Student: The target is lysozyme, with this sequence: MIDIEQLKADLRRDEGTRAKPYRDTVGKLTIGVGRNLDDVGLVPGEIELLLSNDTHTVVAALNQHCPWWVELPEPQGRALANMCFNLGVTRLLGFKKMLAALEARQFHTAADEALDSKWARQVKGRATRIAALYRTT

The starting nanobody, numbered sequentially along its chain, is: QVKLEESGGGLVQAGGSLRLSCAASGSLSRLFYVGWFRQAPGKEREFVADIFSDDDSTYYADSVKGRFTIYRDNYKNTVYLQMNSLKPEDTAVYYCNALDKSSFKSYWGQGTQVTVSS

Here is the predicted structure of the unmutated complex.
């Protein structure tokens, strides 16, 4: 039976550890410790881990930048988190009228402001679904 | 319903340490996260730190990174905030906050005063 921890150490040394994608010597998109994204990709457990990490990041960013969001009703909180996930917190904070409306619980106004945006024109159906969540009674 | 009870606040000199506790009335596994917010007089409530129940991932406000550590004890259903290298600017009421997975409701403790003297 092989020493798994020694194998991992050898692989980290021989493959390197890369947080950003790169092309290997034959042009395959690669990340981490030699993970071939083109041919192997991610398995379901890895996908769920990434989604969990990214969801935590969104919640922490909203706690930090929009602390009033913790008191929103569930549909509106979920819509805001969805937007933050898609845009990132920096671009989300540019939605000043929408965010002011959410804080004031003017949810129909918030939906209108979300739809009145370049983002809404780019993501189309997603913006419609998010606006519907903002309007949920 | 989740009840949160903070303790461990007090008066401490600058450079000192305190550990805050947030005891939950039930299992921490029912909560999506537990975190700390603080509010100084005349200021808005601000995020300090949180810890997520599924993987212990932690996030910190920039103003406390490297000085504060959040961690949990599932046996005691308690989340701790270790506060080191305290500054007068850390003076505030510290509130525990949690999100319940099943009800999707946010819960708050009643707060504990931390006063850092120069």
């Amino acid at each position: 039976m092989i020493d798994i921890e020694q194998l991992k150490a050898d692989l980290r040394r021989d493959e390197g550890t890369r947080a950003k994608p790169y092309r290997d010597t034959v042009g395959k998109l690669t990340i981490g410790v030699g993970r071939n994204l083109d041919d192997v990709g991610l398995v379901p457990g890895e996908i769920e881990l990434l989604l969990s990490n990214d969801t935590h990041t969104v919640v922490a960013a909203l706690n930090q930048h929009c602390p009033w969001w913790v008191e929103l009703p569930e549909p509106q909180g979920r819509a805001l988190a969805n937007m933050c996930f898609n845009l990132g917190v920096t671009r989300l904070l540019g939605f000043k009228k929408m965010l002011a409306a959410l804080e004031a619980r003017q949810f129909h106004t918030a939906a209108d402001e979300a739809l009145d945006s370049k983002w809404a024109r780019q993501v189309k159906g997603r913006a419609t679904r998010i606006a519907a969540l903002y309007r949920t009674t | 319903q989740v009840k949160l009870e903070e303790s461990g606040g007090g008066l401490v000199q600058a450079g000192g340490s305190l550990r805050l506790s947030c005891a939950a009335s039930g299992s921490l596994s029912r909560l999506f996260y537990v975190g700390w917010f603080r509010q100084a007089p005349g200021k808005e409530r601000e995020f300090v730190a949180d810890i997520f129940s599924d993987d212990d991932s932690t996030y910190y406000a920039d103003s406390v990174k490297g000085r504060f550590t959040i961690y949990r004890d599932n046996y005691k259903n308690t989340v701790y905030l270790q506060m080191n290298s305290l500054k007068p600017e850390d003076t505030a009421v510290y509130y525990c906050n949690a999100l319940d997975k099943s009800s999707f409701k946010s819960y708050w403790g009643q707060g504990t005063q931390v006063t850092v003297s120069s």

Tutor: All structures and effects here come from prediction rather than measurement, and real binding may differ.

Student: What happens with the replacements Y33G in the binder's CDR1 and D54E in CDR2?

Tutor: Together they give a large predicted loss. Binder Tyr33 rests against target Val59, and binder Asp54 hydrogen-bonds to target Ser52 and His56, but the new design has no reliable placement. Glycine removes the ring and glutamate lengthens the acid's reach, so either could be responsible.

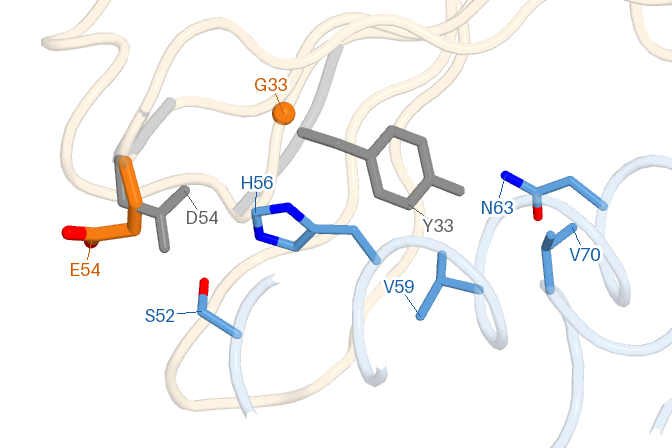
Y33G and D54E laid onto the starting pose near target Ser52, His56 and Val59, with old side chains gray, new ones orange and target residues blue. Each close-up shows one of several predicted models, with close polar atoms joined by dashes; the text follows the consensus of the predictions, so the two can differ.

Student: What about S106V, in CDR3?

Tutor: It is predicted to be deleterious. Binder Ser106 lies against target Val70, and with valine the binding arrangement becomes uncertain. A hydrophobic neighbor might seem to invite valine, but the site may need serine's small size or its hydroxyl.

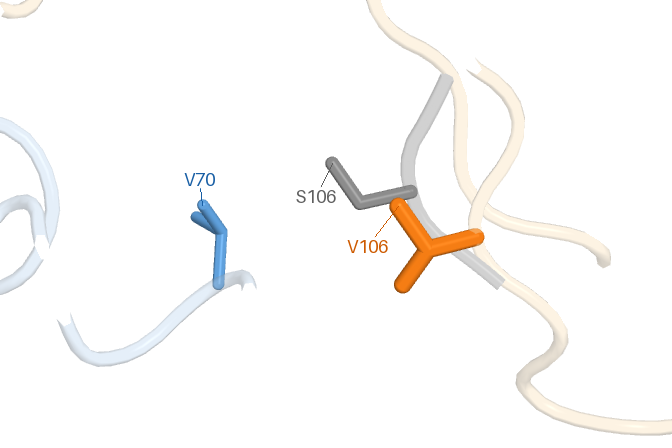
S106V beside target Val70.

Student: And D54H by itself?

Tutor: That is a predicted loss, with no dependable docking. Aspartate's short carboxylate probably suits the hydrogen bonds to target Ser52 and His56 better than a bulkier, largely neutral ring does.

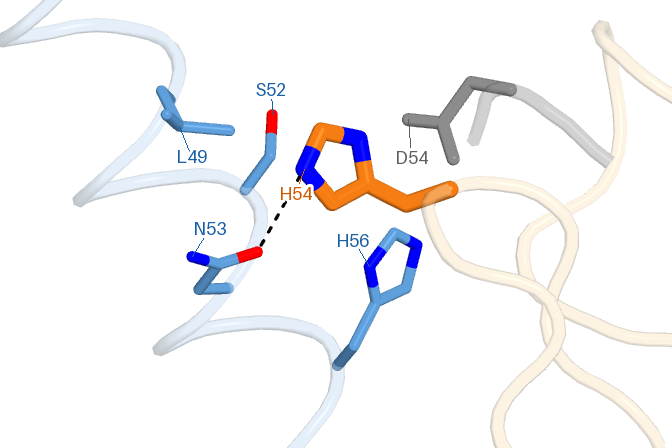
D54H with target Ser52, Asn53 and His56.

Student: How does S57A, also in CDR2, fare?

Tutor: The prediction is deleterious, and the binder's position is left in doubt. Binder Ser57 hydrogen-bonds to target His56. Alanine differs only in lacking the hydroxyl, which suggests that this bond is useful.

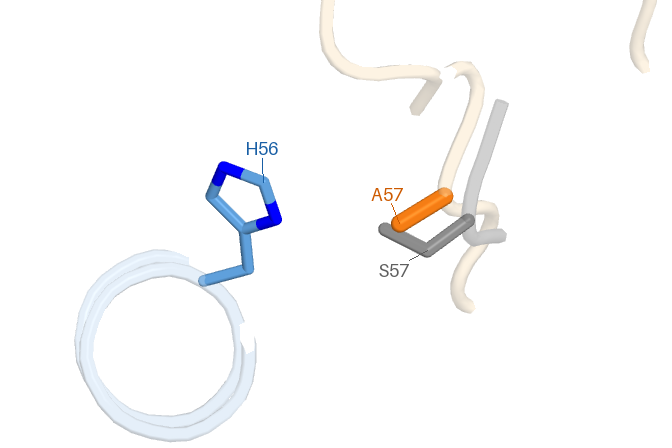
S57A next to target His56.

Student: What does F52T do in the same loop?

Tutor: It brings a large predicted loss. Binder Phe52 covers His56 and Val59 on a target helix, whereas the threonine design finds no convincing fit. A small polar side chain presumably cannot supply the ring's broad nonpolar surface.

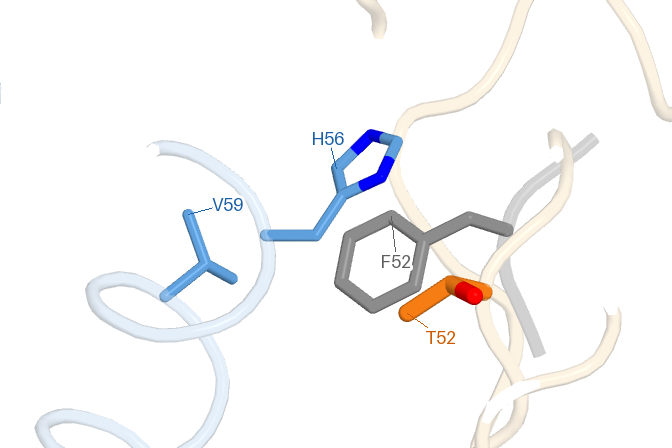
F52T with target His56 and Val59.

Student: And its neighbor, with S53T?

Tutor: A large predicted gain makes this design the running best. Neither serine nor threonine keeps a steady contact with the target, so contacts do not explain it. The branched side chain might steady CDR2, but that is conjecture.

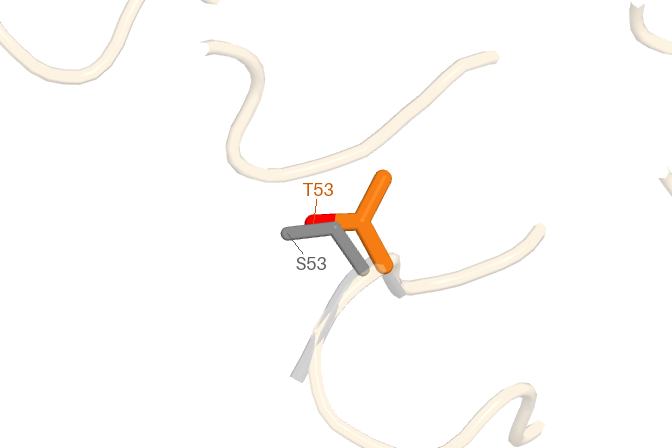
S53T, with no target residue near enough to draw.

Student: With Thr53 carried forward, what comes of Y59F in CDR2?

Tutor: This replacement is predicted to be deleterious. Like the tyrosine, binder Phe59 lies along target His56, Thr57 and Ala60, but it cannot make the hydrogen bond to Thr57. That missing bond is the likely cost.

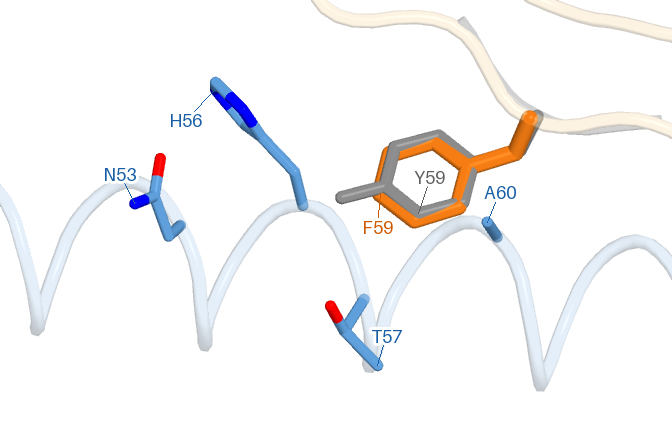
Y59F with target His56, Thr57 and Ala60.

Student: What about F104Y, in CDR3?

Tutor: It comes out as a predicted loss. Both rings lean on target Glu74, and the added hydroxyl gains no hydrogen bond. The contacts leave the difference unexplained.

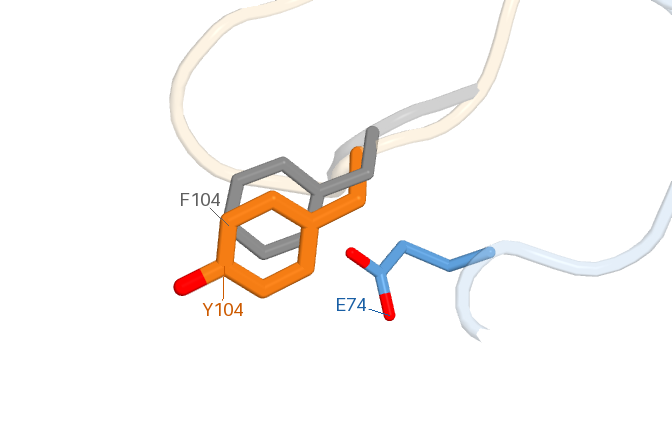
F104Y beside target Glu74.

Student: How about N97I, at the start of that loop?

Tutor: It is predicted to be strongly deleterious. Binder Asn97 only grazes target Val70, yet isoleucine leaves the complex poorly defined. So slight a contact hardly accounts for this, and asparagine may instead support the loop's shape.

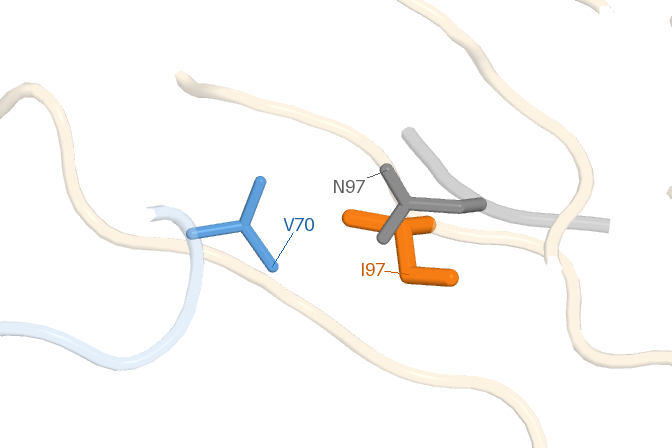
N97I near target Val70.

Student: What does Y59I do?

Tutor: The predicted loss is large, and no trustworthy arrangement emerges. Isoleucine lacks both the hydroxyl that bonds to target Thr57 and the ring that spans His56, Thr57 and Ala60. Since phenylalanine keeps that packing, a flat aromatic face seems to matter more than hydrophobicity alone.

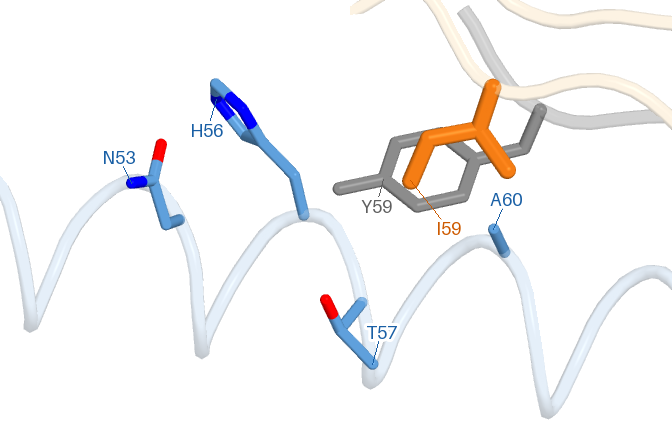
Y59I with target His56, Thr57 and Ala60.

Student: And Y33F combined with Y59F?

Tutor: The pair is predicted to be beneficial and joins Thr53 in the running best. Binder Phe33 keeps the contact with target Val59 and adds Asn63, while binder Phe52 now reaches target Ala60. Binder Phe59 retains its packing, again without the bond to target Thr57. Because Y59F alone is unfavorable, Y33F probably drives the gain, perhaps through closer seating on the helix, though the two may depend on each other.

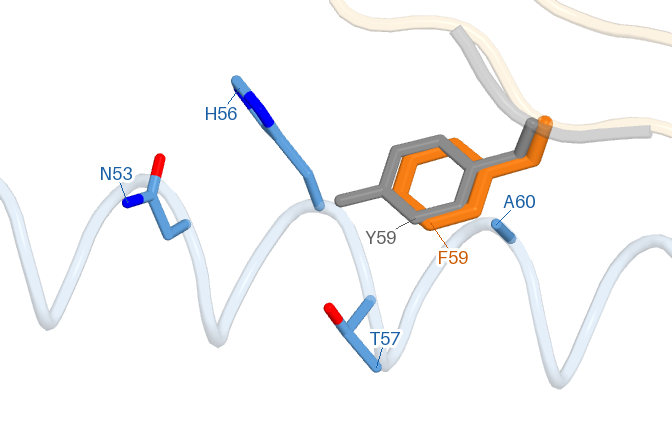
The Y59F replacement of this pair, with target His56, Thr57 and Ala60.

Student: What follows from F32Y, in CDR1?

Tutor: It yields a predicted gain and is carried into the running best. Both rings sit against target His56 and Val59 at this stage, and binder Trp108 loses its hydrogen bond to target Glu71. These contacts do not explain the gain, although a hydroxyl could suit a partly exposed edge.

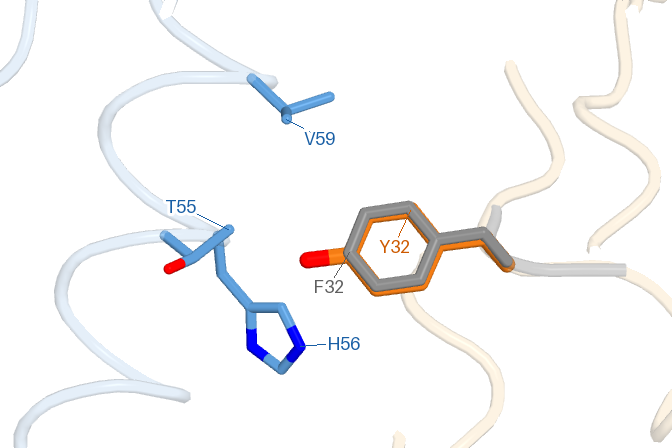
F32Y with target Thr55, His56 and Val59.

Student: What about S106R?

Tutor: That replacement is predicted to be strongly deleterious. In the running best, binder Ser106 hydrogen-bonds to the backbone of target Val70, while the arginine design has no settled orientation. A long, charged side chain probably cannot fit so close to the target's main chain.

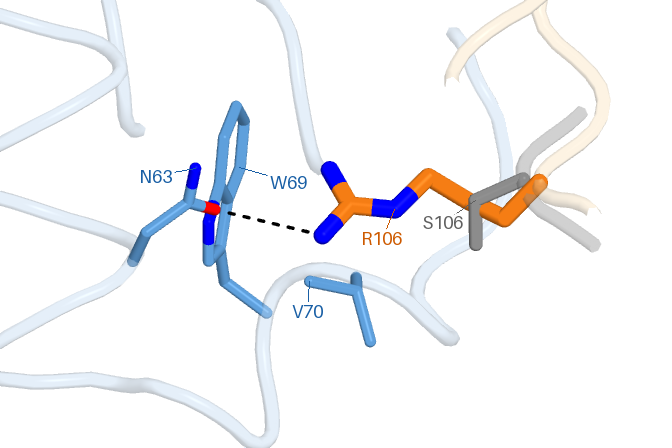
S106R with target Asn63, Trp69 and Val70.

Student: And S106H?

Tutor: Here too the predicted loss is large. Histidine touches target Val70 but forfeits the backbone bond. Binder Trp108 regains its bond to target Glu71, yet binder Phe33 loses target Asn63, and binder Phe52 loses target Ala60. Valine, arginine and histidine are all larger than serine, so crowding is a plausible common cause.

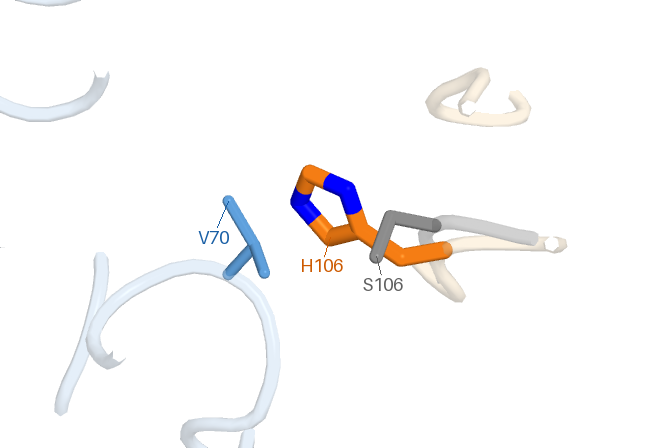
S106H beside target Val70.

Student: How do D55N and S57Y fare together in CDR2?

Tutor: They give a predicted loss. Binder Asp55 only brushes target Asn53 and His56, whereas asparagine hydrogen-bonds to both. Binder Tyr57 gives up serine's bond to His56 and instead lies against and bonds to target Asn53. The bond from binder Trp108 to target Glu71 also returns. Added hydrogen bonds therefore guarantee nothing. Losing Ser57 may matter, as it does with alanine, but the two replacements cannot be separated here.

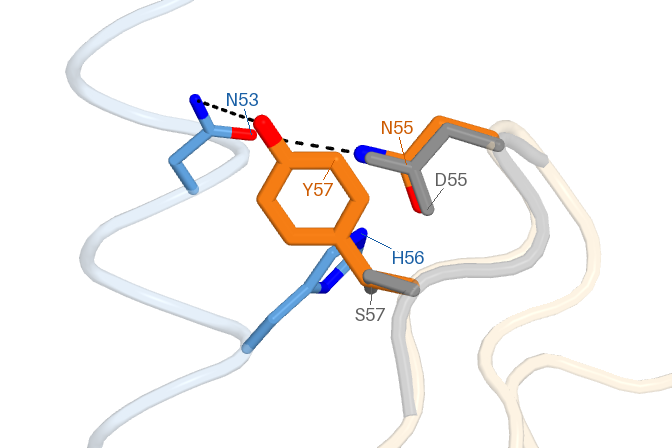
D55N and S57Y with target Asn53 and His56.

Student: What about F52H with D55E?

Tutor: A large predicted loss results, and the docking becomes unreliable. Binder Phe52 spans target His56, Val59 and Ala60, a patch that the more polar histidine may suit poorly, much like threonine. Glutamate also lengthens the marginally engaged binder Asp55 and could share the blame.

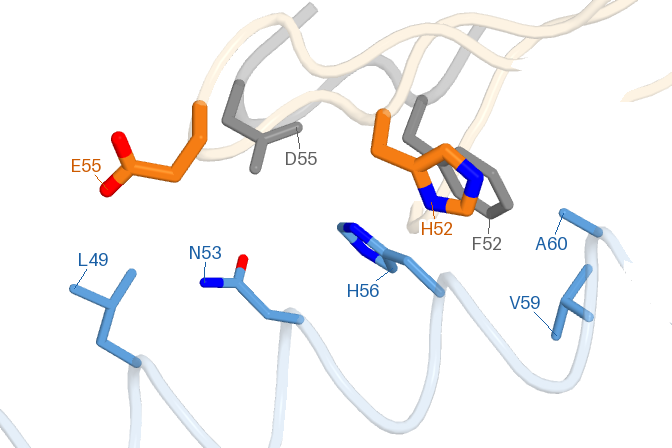
F52H and D55E with target Asn53, His56, Val59 and Ala60.

Student: And Y32W with D55T?

Tutor: This design is predicted to be strongly deleterious and has no credible placement. Tryptophan may be too bulky where binder Tyr32 meets target His56 and Val59. Threonine, meanwhile, removes the charge of binder Asp55 near target Asn53 and could disturb the loop. Neither is tried alone.

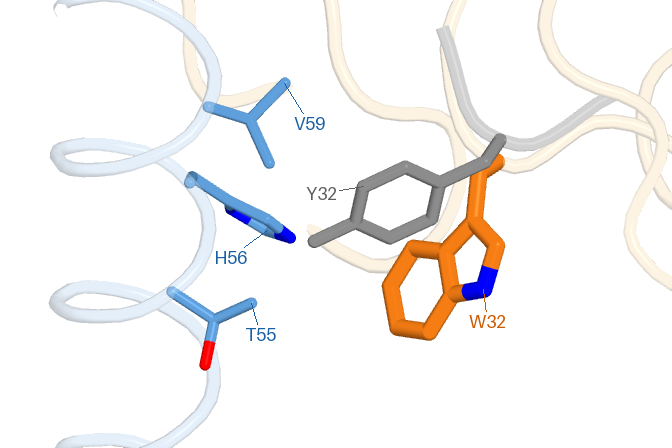
The Y32W replacement of this pair, with target Thr55, His56 and Val59.

Student: Which design is best overall?

Tutor: The one carrying F32Y, Y33F, S53T and Y59F, a large predicted gain over the start, with a confidently modelled interface. Its sequence is: QVKLEESGGGLVQAGGSLRLSCAASGSLSRLYFVGWFRQAPGKEREFVADIFTDDDSTFYADSVKGRFTIYRDNYKNTVYLQMNSLKPEDTAVYYCNALDKSSFKSYWGQGTQVTVSS

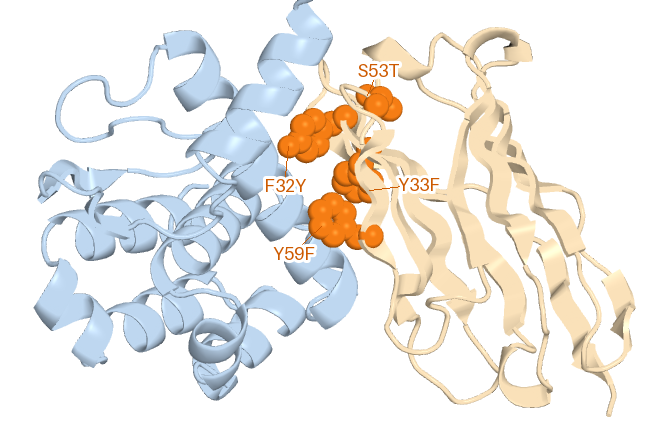
The final complex, with the target pale blue, the binder pale orange and the side chains that differ from the start as orange spheres.

Student: So what does this target want from a binder?

Tutor: The predictions favor aromatic rings along the helical face formed by target His56, Thr57, Val59, Ala60 and Asn63. On the binder, that means Tyr32, Phe33, Phe52 and a ring at 59, where phenylalanine is favored only alongside Phe33. Framework Phe37 and Phe47, never varied, extend the cover over target Asn63, Gln64 and Pro67.

Short polar binder residues supply the hydrogen bonds: Asp54 to target Ser52 and His56, Ser57 to His56, Asp50 to Asn63, and Ser106 to the Val70 backbone. Binder Phe104 and Trp108 rest on target Glu74 and Val70, respectively. Binder Thr53 and Asn97 are favored despite little or no contact. Binder Glu44 sits near the like-charged target Glu103, a possible repulsion that remains untested.

The predictions argue against giving up the binder's rings at 52 and 59, enlarging Ser106, adding a hydroxyl to Phe104, or replacing Asp54, Ser57 or Asn97. Every design that alters Asp55 is also a predicted loss, though always with a second replacement.